User: The target is a NIPSNAP domain-containing protein from Actinomycetes, possibly a single domain of it, and the binder is a nanobody.

Target sequence: MFYEIRTEHARPGRGAELARYLDETVIPLHREQGMQVVGSFTGAADTVVWIRRFEDDADRERILEAVHQDPRCAAPAAAVSALTSDPAATIRLVPTAGSALR

Starting nanobody: QVQLVESGGGLVQPGGSLRLSCAASGRTFSTLNMNWVRQPPGKGLEWVSGIYGKTGATTYADSVEGRFTIIRDNDKKMVYLQMTSLKTEDTAVYYCARTDPDEFRLHYEGQGTQVTVSS

This is the structural model for those sequences.
């Protein structure tokens, strides 16, 4: 089991718009395919961060492929491309012994 | 790695037809989801149509449904957009794009092809 921190880089001034679009459209589409989305956050410099939890690499691959094959996801993927300037960054994390997240 | 090159744009009158082509190079074309997007004058990118590599399913924006048809030819590594009943609102630069599973984004790298619909 691991967490994945995904940082989206909105175009200048588009951070709030991207955050709304993630919350209203993108995250629900991922959740419908079984993704555990732990939280989403706005950051400095028009960044938006969302945190995903996977049981293992097979779980991650299965969910992302299901999203990729979902016909409802093409237009939202284009909308995300229009709102962002750089590729998303991802960091894989495992909870510490003292972490409340498991 | 896939390179995409668009062609087939031009000047047409309203009600006319045009077929856009997208030539792909690379080894994994048949599994890629392919899309057309467009950028009208003074506007941002807008998604037009998509075709799925695994299923062959097609999707269309409401504004083009019934008028445009997306077609893929895996042997030739080609994607086409057959446009009919063209309107002035269809004037744009059209780009061919792919989706990657891990990114939830469209990737387009070509120069695009200009479609101008005018009397």
């Amino acid at each position: 089991m691991f967490y994945e921190i995904r940082t989206e880089h909105a175009r200048p001034g588009r951070g709030a718009e991207l955050a709304r679009y993630l919350d209203e459209t993108v995250i629900p589409l991922h959740r419908e395919q079984g993704m555990q989305v732990v939280g989403s956050f706005t950051g400095a410099a028009d960044t938006v961060v969302w945190i995903r939890r996977f049981e293992d690499d097979a779980d991650r691959e299965r969910i992302l492929e299901a999203v990729h094959q979902d016909p409802r996801c093409a237009a939202p993927a284009a909308a995300v491309s229009a709102l962002t300037s750089d590729p998303a960054a991802t960091i894989r994390l495992v909870p510490t012994a003292g972490s409340a997240l498991r | 790695q896939v390179q995409l090159v668009e062609s087939g744009g031009g000047l047409v009158q309203p009600g006319g037809s045009l077929r856009l082509s997208c030539a792909a190079s690379g080894r994994t074309f048949s599994t890629l989801n392919m899309n057309w997007v467009r950028q009208p004058p003074g506007k941002g990118l807008e998604w037009v149509s998509g075709i799925y590599g695994k299923t062959g399913a097609t999707t269309y924006a409401d504004s083009v449904e019934g008028r445009f048809t997306i077609i893929r030819d895996n042997d030739k590594k080609m994607v086409y957009l057959q446009m009919t009943s063209l309107k002035t609102e269809d004037t744009a630069v059209y780009y061919c794009a792919r989706t990657d599973p891990d990114e939830f984004r469209l990737h387009y790298e070509g120069q695009g092809t200009q479609v101008t619909v005018s009397s």

What is the site like?

Advisor: It is mostly helical, centred on target residues 60 to 81, with the following loop and the strand residues R6 and E8 alongside. All structures and outcomes here are computed predictions, untested by experiment. Numbering is sequential along each chain and follows no antibody scheme. Substitutions are always in the binder, and the residues they contact are the target's.

User: Y52 rests on Q69, D70 and P71, hydrogen bonding to the backbone of the last two. Would Y52→V lose grip on the target?

Advisor: No, its predicted grip tightens greatly, making it the best design so far. Valine keeps Q69 and P71 without the hydrogen bonds, and binder A57 and L106 now reach P71 and A77 respectively. A smaller side chain probably lets the binder settle closer.

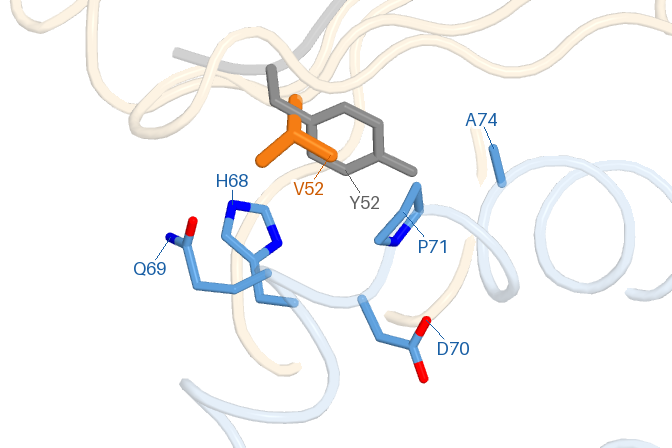
Y52→V near target Q69, D70 and P71, with the old side chain gray, the new one orange and target residues blue. Each close-up shows one of several predicted models, with close polar atoms joined by dashes; the description keeps to bonds found in a majority of the models.

User: R105 forms a salt bridge with E8, lies near the like-charged R6, touches V80 and T84, and hydrogen bonds to T84. What is the expected outcome of R105→W?

Advisor: Binding is likely comparable, so arginine stays. Tryptophan gives up the salt bridge but keeps the T84 bond and lies against V80, S81, D86 and P87, which may compensate.

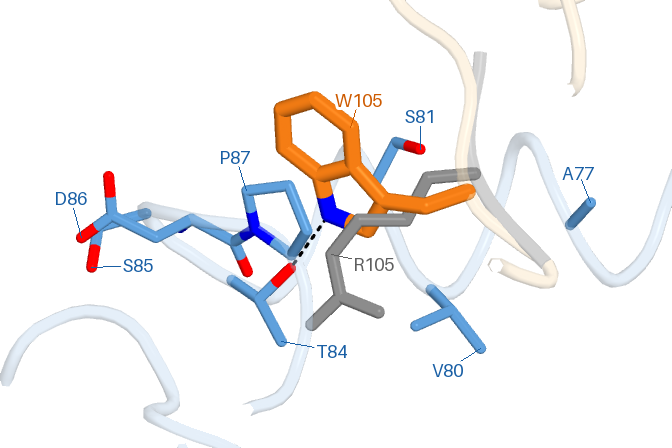
R105→W beside target V80, S81, T84, D86 and P87.

User: F104 nestles among V26, H30, V67, C73, P76, A77 and V80. Is F104→L a tighter or a looser binder?

Advisor: Far looser, by prediction. Leucine reaches only V26, suggesting that this largely hydrophobic pocket needs the bulk of a ring.

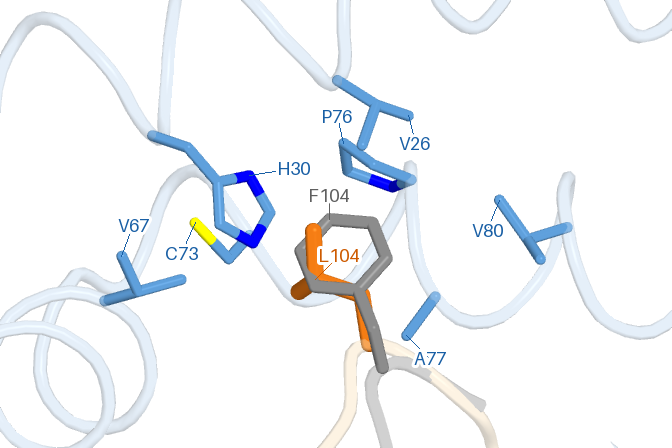
F104→L among target V26, H30, V67, C73 and V80.

User: E103 hydrogen bonds to R6 through its own backbone. How does E103→Q alter the interaction?

Advisor: The modelled interaction is enhanced, and the substitution is carried forward. Glutamine keeps that bond, meets P87 and A88, and hydrogen bonds to the A88 backbone. Its neutral amide, able to donate a hydrogen bond, probably suits this loop better.

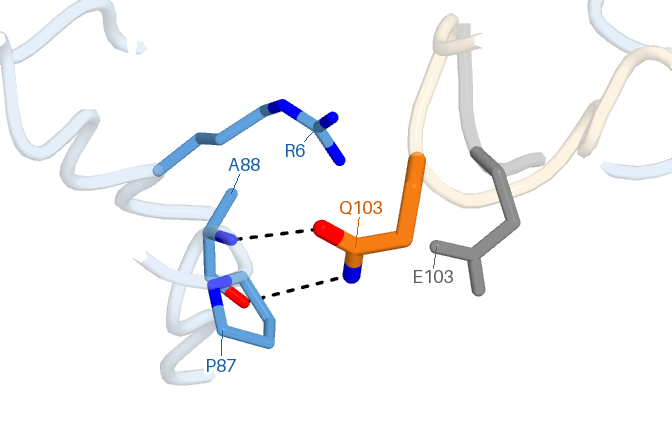
E103→Q with target R6, P87 and A88.

User: With Q103 now contacting R6, P87 and A88, how should Q103→D rank against the best design so far?

Advisor: Below it in predicted binding. Aspartate makes a salt bridge with R6 but loses the backbone bond and the loop contacts, which apparently matter more than pairing charges.

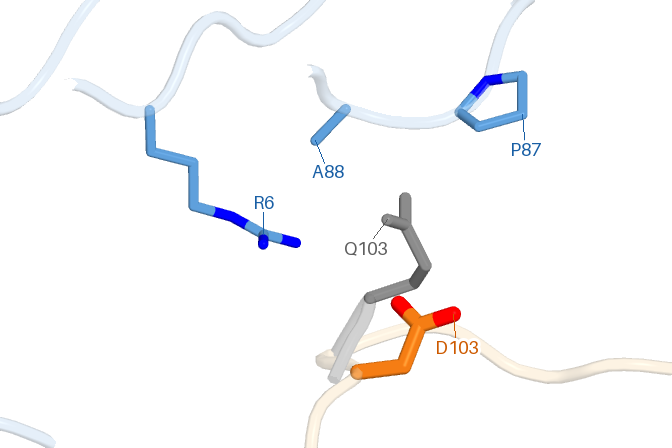
Q103→D beside target R6, P87 and A88.

User: Back in the pocket that F104 fills, between V26, H30 and the stretch from V67 to V80, would F104→V be a gain or a loss?

Advisor: A large predicted loss. Valine touches only V26 and V80, and binder Q103 loses its bond to R6. Underfilling the pocket may unsettle the surrounding binder loop.

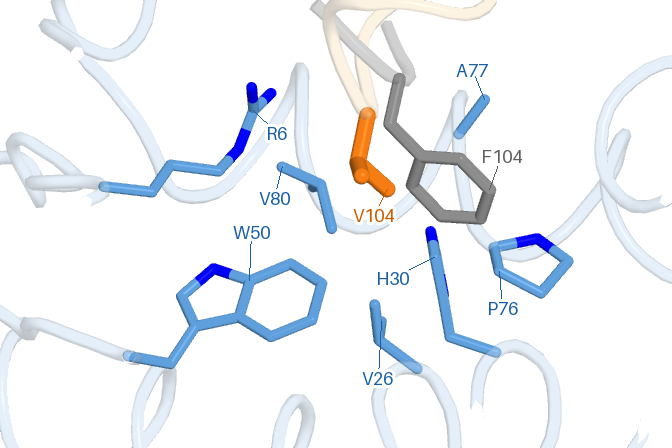
F104→V among target V26, H30, P76, A77 and V80.

User: K54 makes a salt bridge with E65 and leans on Q69. Would K54→A loosen the grip?

Advisor: No, the computed grip stays about the same, and lysine remains. Alanine loses the salt bridge and only grazes Q69, so those contacts seem to contribute little.

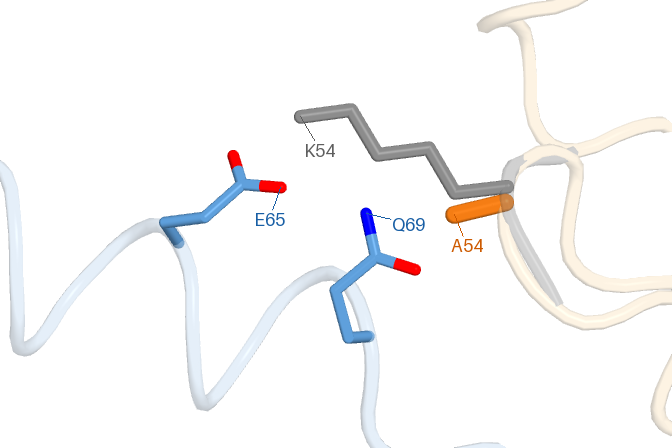
K54→A near target E65 and Q69.

User: T59 sits against P71. What outcome is expected for T59→F?

Advisor: Binding is likely much impaired. Phenylalanine still touches P71, but binder V52 and A57 both lose it. The bulky ring probably props the surfaces apart.

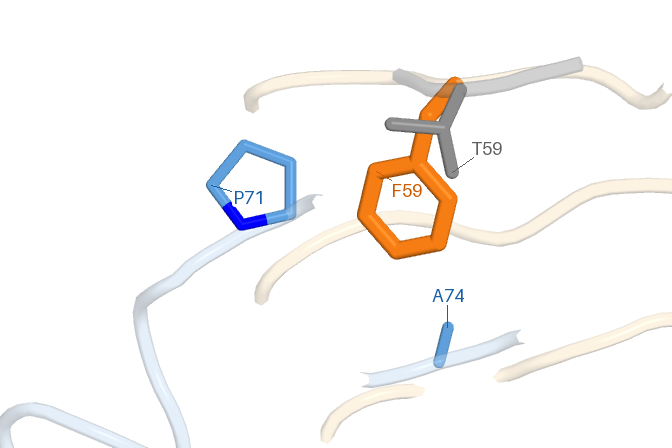
T59→F beside target P71 and A74.

User: N33 touches H68 and hydrogen bonds to its backbone. Does N33→S bind more tightly or more loosely?

Advisor: Neither; predicted affinity is about equal, so asparagine stays. Serine keeps both contacts and adds a bond from its own backbone to H68, while the backbones of binder T31 and K54 bond to Q69. These additions bring no evident benefit.

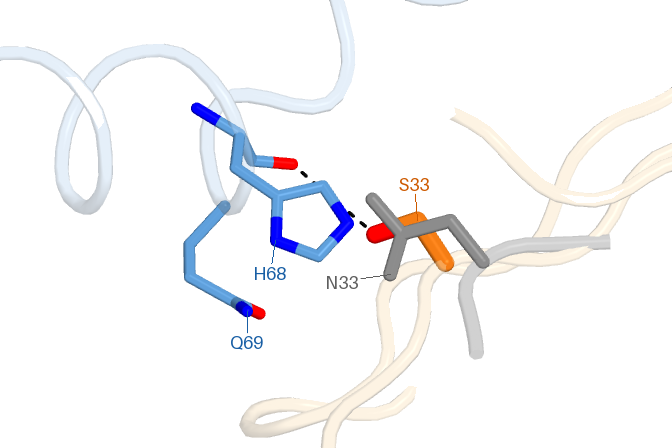
N33→S with target H68 and Q69.

User: P101 rests on H68. State how P101→R changes the interaction.

Advisor: The predicted interaction is enhanced, and this becomes the best design so far. Arginine keeps H68, adds L64, and forms salt bridges with E61 and E65. Matching this acidic helix face seems to outweigh having target R60 nearby.

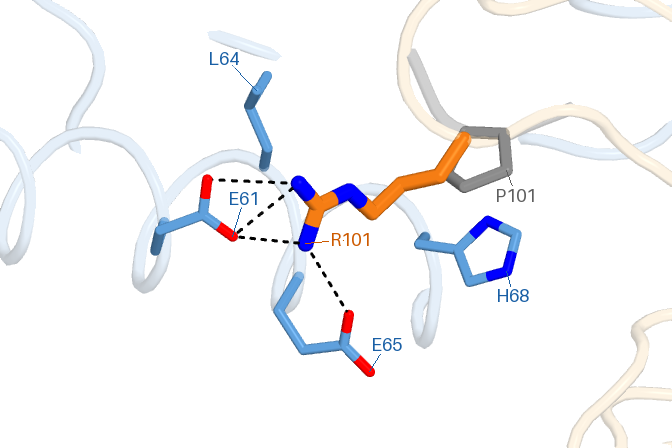
P101→R against target E61, L64, E65 and H68.

User: R101 now pairs with both glutamates and lies along L64 and H68. Where does R101→L rank?

Advisor: Far below the best design so far in modelled binding. Leucine retains L64 and H68 but loses both salt bridges, the likely cause. Binder K54 and D102 pick up salt bridges with E65 and R60 respectively, without rescuing it.

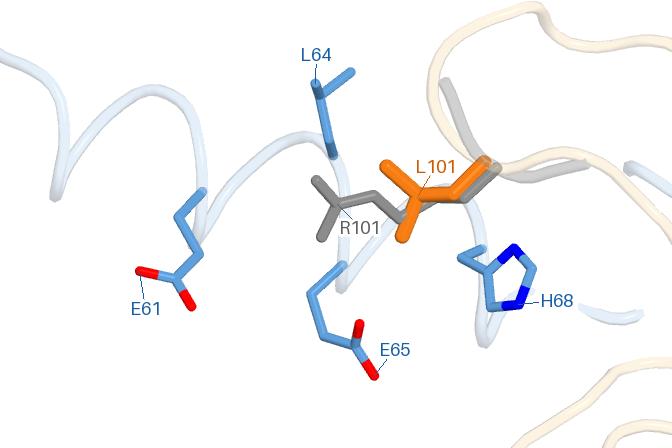
R101→L against target E61, L64, E65 and H68.

User: R105 still pairs with E8, touches V80 and hydrogen bonds to T84. Is R105→Y a gain or a loss?

Advisor: A large loss in predicted binding. Tyrosine lies on S81, D86 and P87, as tryptophan does, but lacks V80 and the T84 bond, and binder Q103 comes away from P87 and A88. That may explain why the two rings fare differently, though they sit in different versions of the binder.

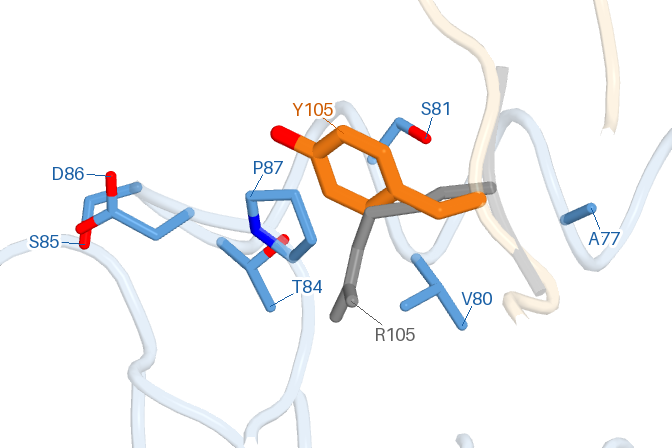
R105→Y beside target V80, S81, T84, D86 and P87.

User: Given N33's contact with H68 and its backbone, would N33→L lose grip?

Advisor: No, the expected grip is about the same, and the variant is not kept. Leucine touches H68 and A74 and bonds to H68 through its own backbone. Binder R105 loses its salt bridge with E8, again suggesting that this pairing is dispensable.

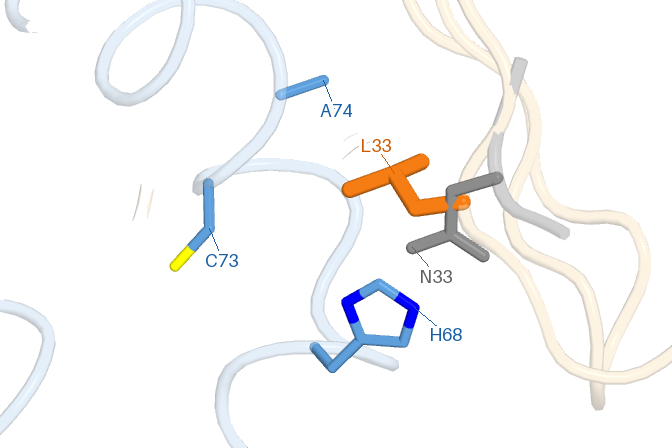
N33→L near target H68, C73 and A74.

User: Report the expected outcome of N33→D, replacing the same amide that bonds to the H68 backbone.

Advisor: Binding is likely impaired. Aspartate still touches H68 and hydrogen bonds to it, though no longer to its backbone. Since serine and leucine are tolerated, the cost may come from placing a negative charge in the interface.

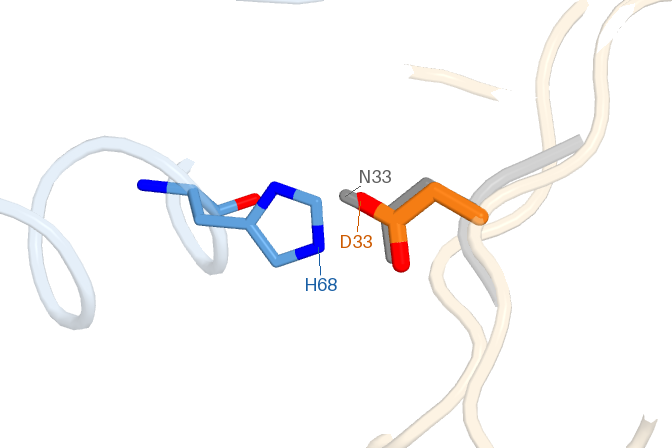
N33→D beside target H68.

User: N33→G removes the side chain that lies on H68 altogether. Tighter or looser?

Advisor: Neither; computed affinity roughly matches, so asparagine remains. Glycine bonds to H68 through its backbone, and binder T31 and K54 gain backbone bonds to Q69, as with serine and leucine. These may make up for the missing side chain.

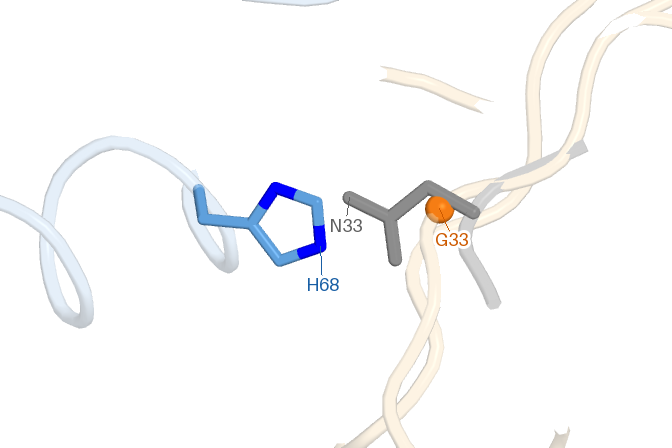
N33→G beside target H68.

User: The F104 ring touches C73 and the rest of its pocket. How does F104→Y affect the interaction?

Advisor: The predicted interaction is diminished. Tyrosine keeps every pocket contact and adds a hydrogen bond to the C73 backbone, but binder Q103 no longer lies against A88 and binder R105 loses E8. The contacts do not fully explain this; burying a hydroxyl may cost more than its bond returns.

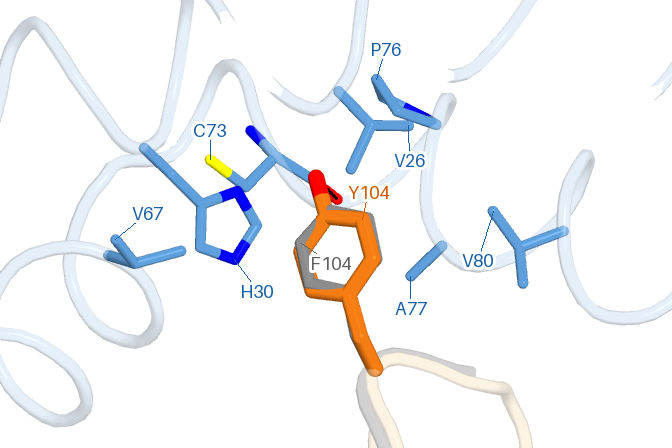
F104→Y among target V26, H30, V67, C73 and V80.

User: Which design is best overall, and what does this target want from a binder?

Advisor: The best carries Y52→V, E103→Q and P101→R. It is predicted to bind far better than the start, with a confidently modelled interface.

Final sequence: QVQLVESGGGLVQPGGSLRLSCAASGRTFSTLNMNWVRQPPGKGLEWVSGIVGKTGATTYADSVEGRFTIIRDNDKKMVYLQMTSLKTEDTAVYYCARTDRDQFRLHYEGQGTQVTVSS

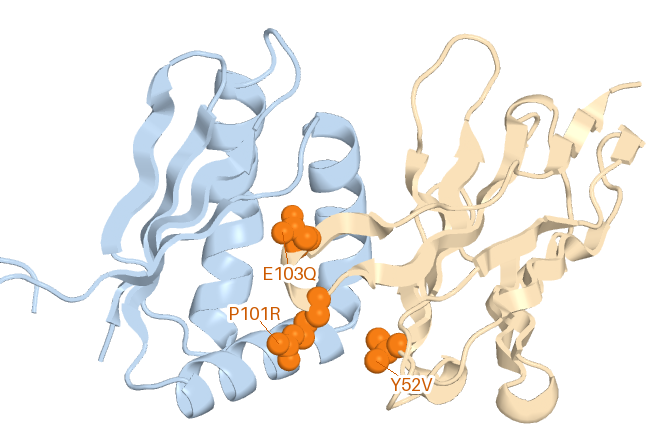
The final complex, with the target pale blue, the binder pale orange, and the substituted side chains V52, R101 and Q103 as orange spheres.

The predictions favor an interface carried by the nanobody's third binding loop. Binder position 104 wants phenylalanine in the hydrophobic pocket, 101 a long positive side chain facing target E61 and E65, and 103 a neutral amide reaching target P87 and A88. At binder 105, arginine and tryptophan both serve, each touching target V80 and bonding to T84.

Around target P71, the predictions favor compact side chains, with valine at binder 52 and threonine at 59. Binder 54 tolerates alanine, and 33 accepts several uncharged residues. The binder choices they disfavor are leucine, valine or tyrosine at 104, acids at 33 or 103, leucine at 101, tyrosine at 105, and aromatic bulk at 52 or 59.